An antibody against this YozE SAM-like domain-containing protein has to cover greasy side chains and satisfy charged ones in the same small area. The site is a helical stretch with adjoining loops, where methionines and aromatic rings lie among many acidic residues and a few basic ones.

The target sequence: MFEGLRYNPSEFAAAYIQTLPHAMKAEEFENDEAFEKYLDDRRSMYFHEYLKTLKYAYSFKKSNDGIVEE

The starting antibody Fv: VH: QVQLVESGGGLVKPGGSLRLSCVSSGFTFKQHLMSWVRQAPGGGLEWVANIFNDGSFIYYVDSVKGRFTSSRDNTKNSLFLQLNSLRAEDTGIYYCTRLRDDYGNWGQGTLVTVSS VL: DVVLTQSPLSLPVILGQPASISCRSSQSLVDIKGNENLNWFQQRPGQSPRRLIYKVSNRDSGVPERFSGSGSGTDFTLEISRVEAEDVGIYYCMQDDPYSMTFGQGTKVEIK

This is the structural model for those sequences.
Amino acid sequence: MFEGLRYNPSEFAAAYIQTLPHAMKAEEFENDEAFEKYLDDRRSMYFHEYLKTLKYAYSFKKSNDGIVEE
Amino acid sequence: QVQLVESGGGLVKPGGSLRLSCVSSGFTFKQHLMSWVRQAPGGGLEWVANIFNDGSFIYYVDSVKGRFTSSRDNTKNSLFLQLNSLRAEDTGIYYCTRLRDDYGNWGQGTLVTVSS
Amino acid sequence: DVVLTQSPLSLPVILGQPASISCRSSQSLVDIKGNENLNWFQQRPGQSPRRLIYKVSNRDSGVPERFSGSGSGTDFTLEISRVEAEDVGIYYCMQDDPYSMTFGQGTKVEIK
């Protein structure tokens, strides 16, 4: 929780990744294996974007007590 | 079987632009993340960009961000790299590649030379 | 950012003898799903790179059995059990994610 902020960094990051493009549909792939590989990559990209956004949200974490987290 | 054929390289002055193209065959292009990799003369390999299946996510090495733009046309099995504000350090062979998900496909490369 | 450091950068070898190339990662390559996407490529003089090994230890189709890969976490090795003349070239390790890829500096293998 961020003292002095209205917004939880994890909730902010989760909300941000909901704005990213929707998935391609299973019908666009030749088989389940190809679709699952696509989904694995997509989840990896979403998690990468989540972590970047979380780091951004934490960058406003200044404290009079000198504690900084990443 | 699998083929990746690059084109659009050439000699250009610093600050100039080039558009690289890659036409693919032998696989279902839209099902794969594609990458650009370059190699300086006498140097090692450097990743340049990844572009996701539908073009929804595009990632670049820091040194080219804001100058290079990748795109794809899945209806034409084609991958593109727009090179703007070119610098001498961008000189090299540019490869179109399919390397993700246990693939190892490389094109023959197209040479980009940035020189006065 | 992942940095891959290869050792040695130059490897003179004797035909028929073993050769070994090290690749060290600045951080663990084990991803959230437990996979290690560490690959080895060979680039013969004047040619495009070709893949030898994927996912640490899997030989690609058509790659001779004398090539093998091993390692985990941050330390990986490519071994050639008996070097042949056609093995001359530059060998790269590579790690990939959907959002980036990293190559080692390359190891030049040449016959003494």

Residues are numbered sequentially along each chain, and antibody positions are labelled heavy or light. None of these designs was made or tested, so every structure and binding effect is a prediction. Each trial was compared with the baseline, the best design up to that point.

The first trial combined heavy N53->D and F57->W in CDR-H2. The asparagine had rested on target M24 and Y38, and the phenylalanine on target L20, M45 and Y46. The pair was inferior by the score. The complex could not be modelled reliably, leaving no new contacts to examine. A charge beside nonpolar groups or an oversized ring could each have been responsible.

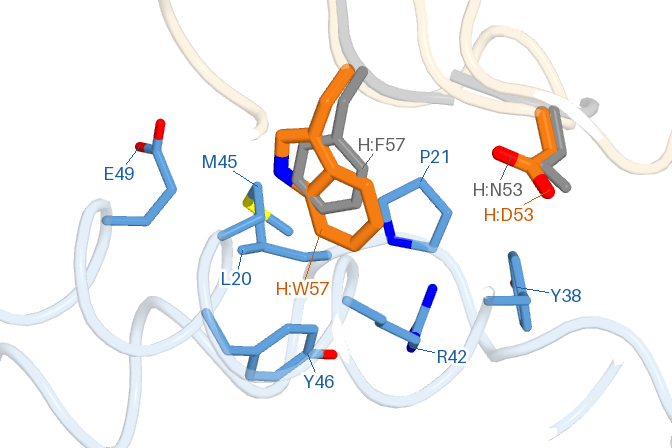
Heavy N53->D and F57->W with target L20, P21, Y38, R42, M45, Y46 and E49, with old side chains gray, new ones orange and target residues blue. Throughout, dashed lines are the polar contacts of just the one model drawn; a bond that most other predictions lack is treated as absent in the text.

Light I32->V shortened a CDR-L1 side chain that had no stable contact with the target. The predicted effect was neutral, and isoleucine stayed. Valine made no lasting contact either, which probably explains the indifference.

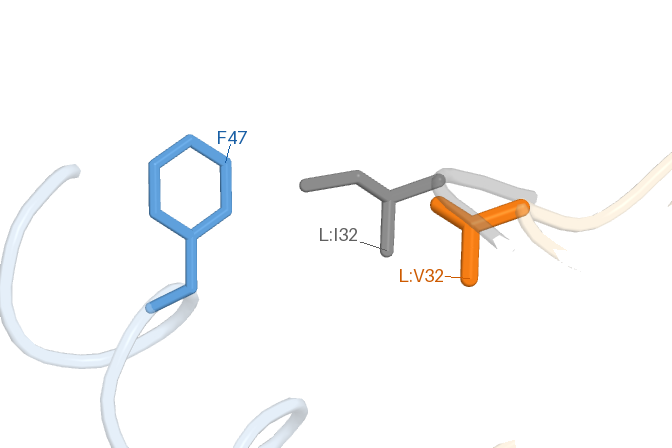
Light I32->V with target F47.

Heavy N53->P, made alone, replaced the asparagine lying against target M24 and Y38. It was superior by the score and entered the baseline. Proline kept both partners, and its nonpolar ring may suit them while stiffening the loop. Nearby, heavy Q31 gained a hydrogen bond to the backbone of target E30, and heavy F57 reached target P21, although heavy F52 lost touch with target Y38.

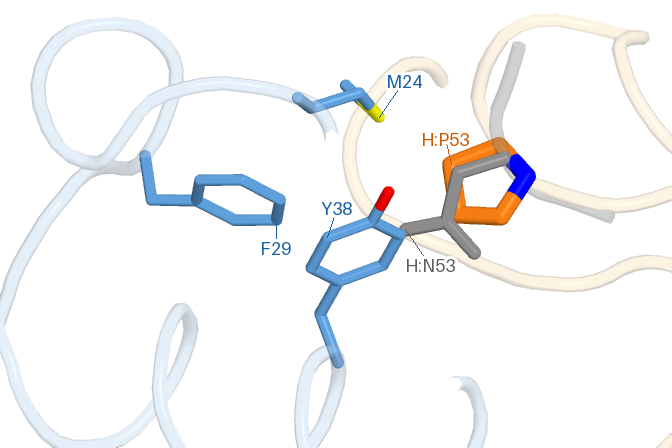
Heavy N53->P with target M24, F29 and Y38.

Next came heavy Y59->V with D101->E. The tyrosine had lain against target M45 and hydrogen-bonded to target E49, while the aspartate touched target K37 and sat near the like-charged target D41. The predicted effect was negative. Valine only grazed M45 and lost E49, and glutamate kept both the K37 contact and the potential repulsion. Losing the tyrosine's reach and hydroxyl was the likelier cost, though the substitutions were not separated.

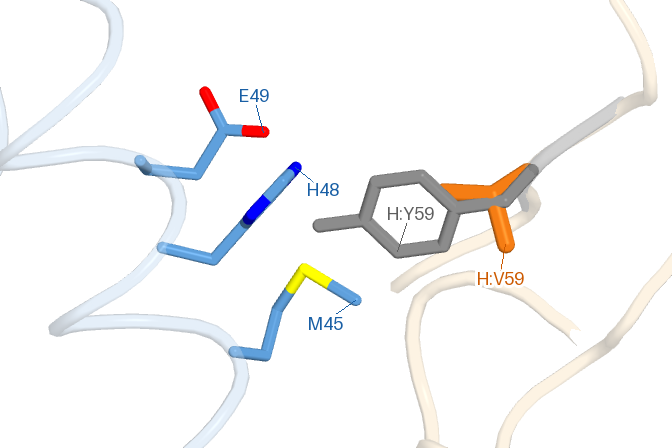
Heavy Y59->V with target M45, H48 and E49.

Heavy D54->S removed a charge from a residue that leaned on target M24. The score was essentially unchanged, so aspartate remained. Serine touched M24 too, suggesting that the short aspartate's charge had contributed little.

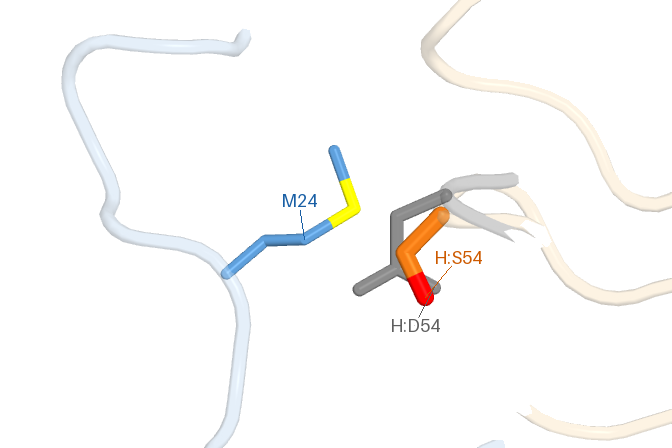
Heavy D54->S with target M24.

The same aspartate, still against target M24, was changed again in a trial pairing heavy D54->E with T28->V. The threonine, in CDR-H1, had touched and hydrogen-bonded to target E30. This design was superior by the score, and both substitutions were carried forward. Glutamate kept M24, added packing and a hydrogen bond to target Y38, and formed a salt bridge with target R42. Valine still touched E30 without the hydrogen bond, and heavy P53 slipped off M24. One extra methylene plausibly put the carboxylate within reach of new partners, but the gain belongs to the pair.

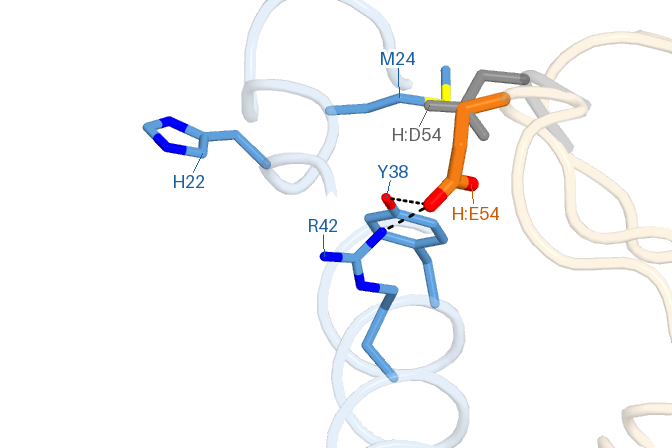
Heavy D54->E with target H22, M24, Y38 and R42.

Heavy F52->G deleted a ring that had spanned target D41, R42 and M45. The predicted effect was negative. Glycine held no stable contact, and heavy F57 traded target P21 for Y46 and E49. The ring had probably covered the methionine and the aliphatic parts of its charged neighbours, which glycine could not do.

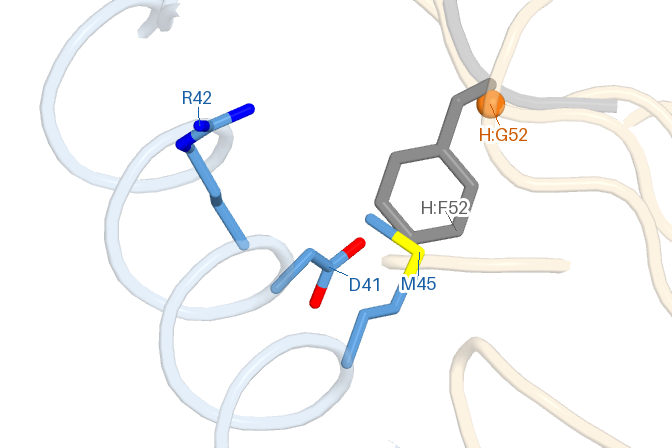
Heavy F52->G with target D41, R42 and M45.

Heavy Y59->S was then tried with light K33->N. The tyrosine had engaged target M45 and E49, and the lysine had formed a salt bridge with target D40. By the score, the result was inferior. Serine had a hydroxyl but no steady hold on the target, and asparagine merely brushed D40. Either loss could have mattered, since both replacements appeared too short for the old interactions.

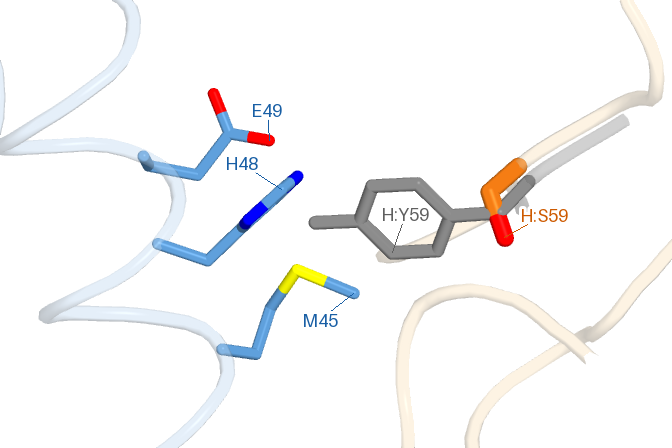
Heavy Y59->S with target M45, H48 and E49.

In heavy K30->P, the outgoing lysine had only skimmed target M24 and E28. The predicted effect was negligible, and lysine was retained. Proline just skimmed M24, consistent with a peripheral position that contributed little either way.

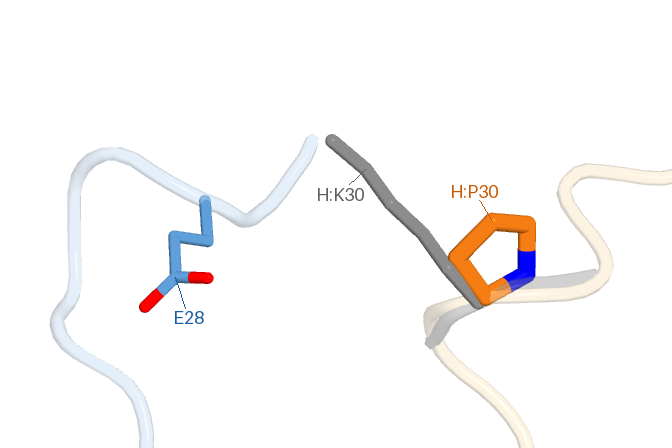
Heavy K30->P with target E28.

Another trial joined heavy Q31->E and F57->L. The glutamine had packed against target F29 and E30, hydrogen-bonding to both the backbone and side chain of E30. The phenylalanine had touched target L20, P21, R42 and M45. The predicted effect was positive, and this became the baseline. Glutamate kept F29 and the backbone bond, but lost the other bond and placed a like charge near E30. Leucine kept all its predecessor's partners except L20, and heavy P53 regained target M24. The smaller hydrophobe may have let the loop settle, but the contacts do not clearly explain the gain, and neither substitution was isolated.

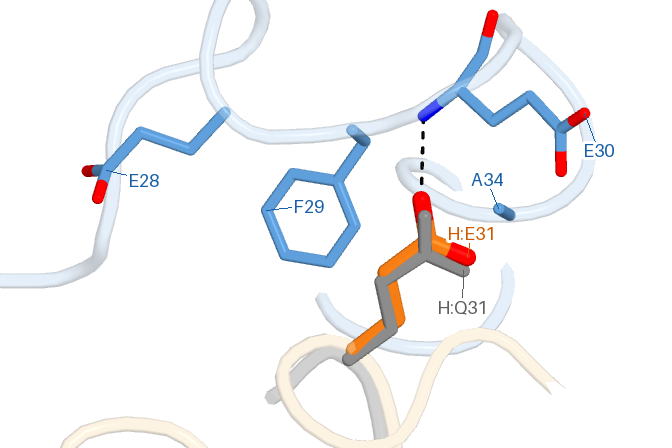
Heavy Q31->E with target E28, F29, E30 and A34.

Light P98->A and Y99->A trimmed CDR-L3, where proline had rested on target D41 and S44, and tyrosine on target M45 and H48. The design was far inferior by the score. Light A98 retained only D41, and A99 had no stable partner. Together the two rings probably supplied much of the light chain's fit against the helix, and the proline may also have shaped the loop.

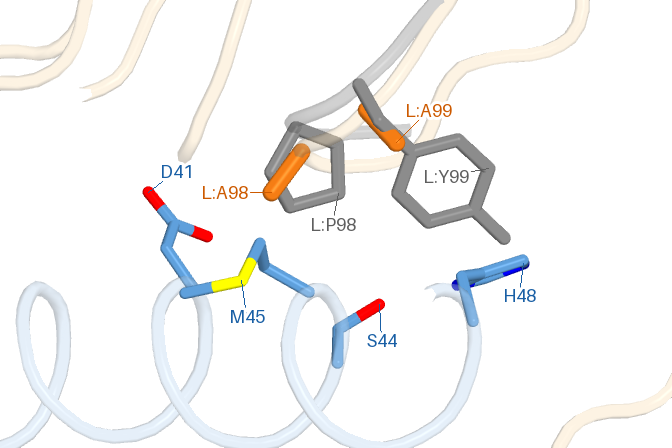
Light P98->A and Y99->A with target D41, S44, M45 and H48.

Heavy F52->S put a small polar group in place of the ring covering target D41, R42 and M45. The predicted effect was strongly negative. Serine touched only M45, while heavy P53 lost target M24 and heavy E54 lost its packing and hydrogen bond with target Y38. As with glycine, missing bulk was the likely cause, and here the ring seemed also to have supported its neighbours.

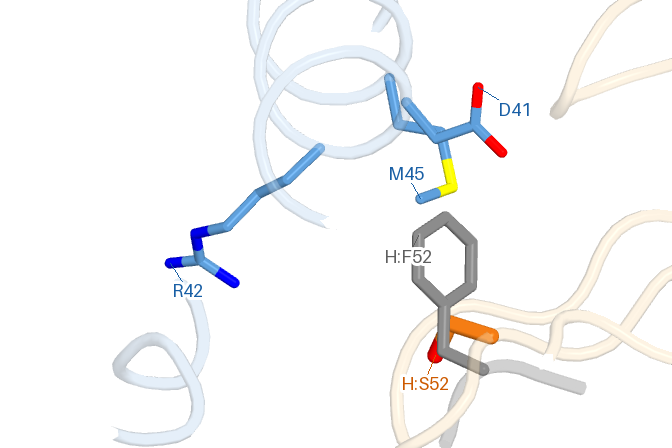
Heavy F52->S with target D41, R42 and M45.

Heavy L57->R came with D101->G. The leucine had nestled against target P21, R42 and M45, and the aspartate had sat near the negative charge of target D41. The combination proved inferior by the score. Arginine formed a salt bridge with target E49 but gave up all the leucine's packing, while glycine removed the like-charge pairing and grazed target K37. The electrostatic gains apparently failed to repay lost packing, or the glycine loosened CDR-H3.

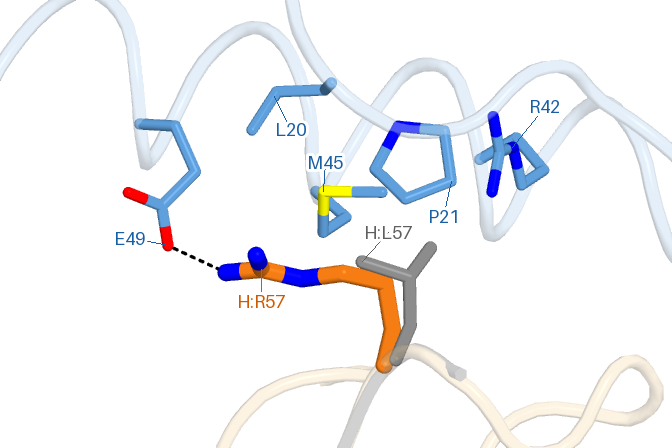
Heavy L57->R with target L20, P21, R42, M45 and E49.

Heavy S56->Y and L57->T altered adjacent residues, the serine touching target P21 and the leucine touching target P21, R42 and M45. Their predicted effect was negative. Tyrosine found no partner beyond P21, threonine kept only M45, and heavy E54 came away from target Y38. Threonine was probably too short and polar to stand in for leucine, though the bulky tyrosine may have shared the blame.

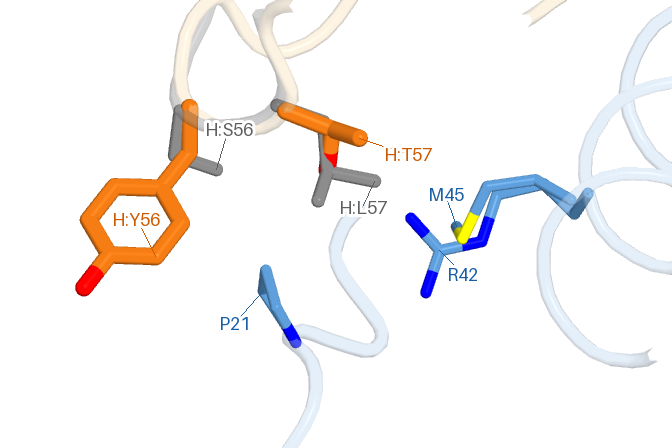
Heavy S56->Y and L57->T with target P21, R42 and M45.

Heavy S56->K changed only the serine beside target P21. The score stayed about level, and serine was kept. Lysine touched P21 without forming a salt bridge, and heavy E54 lost some packing on target Y38. The position seemed able to accept a long side chain without profiting from it.

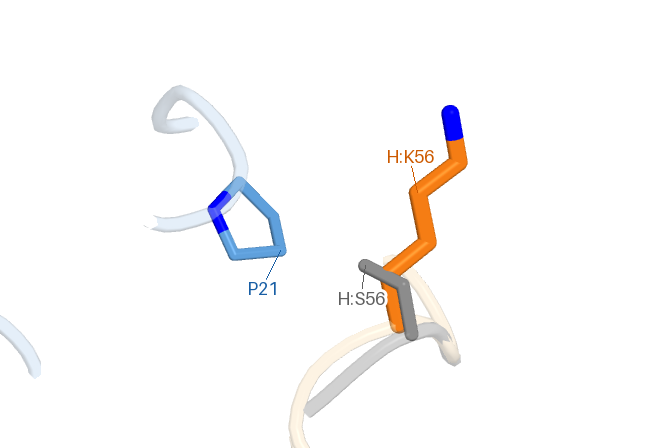
Heavy S56->K with target P21.

The best design overall carried heavy T28->V, Q31->E, N53->P, D54->E and F57->L, with the light chain unchanged. It was far superior to the start by the score, although its modelled interface was only moderately confident.

The final sequence: VH: QVQLVESGGGLVKPGGSLRLSCVSSGFVFKEHLMSWVRQAPGGGLEWVANIFPEGSLIYYVDSVKGRFTSSRDNTKNSLFLQLNSLRAEDTGIYYCTRLRDDYGNWGQGTLVTVSS VL: DVVLTQSPLSLPVILGQPASISCRSSQSLVDIKGNENLNWFQQRPGQSPRRLIYKVSNRDSGVPERFSGSGSGTDFTLEISRVEAEDVGIYYCMQDDPYSMTFGQGTKVEIK

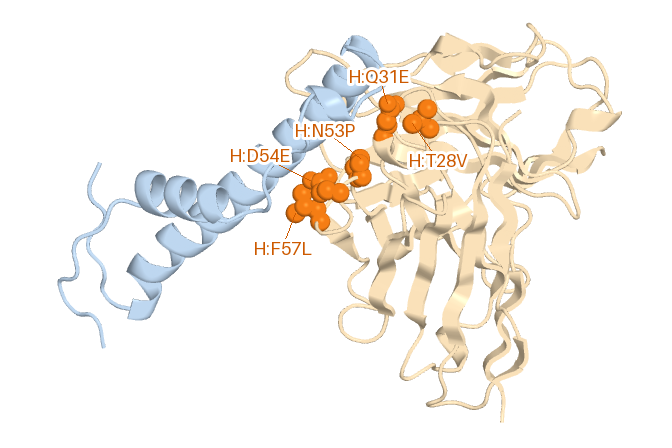
The whole final complex, with the target pale blue, the binder pale orange and side chains that differ from the start as orange spheres.

The predictions favored nonpolar cover around target M45, supplied by phenylalanine at heavy 52, a medium-sized hydrophobe such as leucine at heavy 57, and tyrosines at heavy 59 and light 99, with proline at light 98 alongside. They also favored proline at heavy 53 against target M24 and Y38. Around this core, the best design used polar groups long enough to reach their partners: heavy E54 to target Y38 and R42, heavy Y59 to target E49, heavy R100 to target D41, and light K33 to target D40. Of these, R100 was never varied, and E54, Y59 and K33 were gained or lost only alongside other substitutions.

Light 32 and heavy 30 and 56 tolerated the single substitutions tried, and the best design accommodated like charges near target E30 and D41. The predictions argued most clearly against shrinking heavy F52 or stripping both CDR-L3 rings. They also disfavored designs that shortened heavy Y59 or exchanged the hydrophobic packing at heavy 57 for a polar group, even one that gained a salt bridge.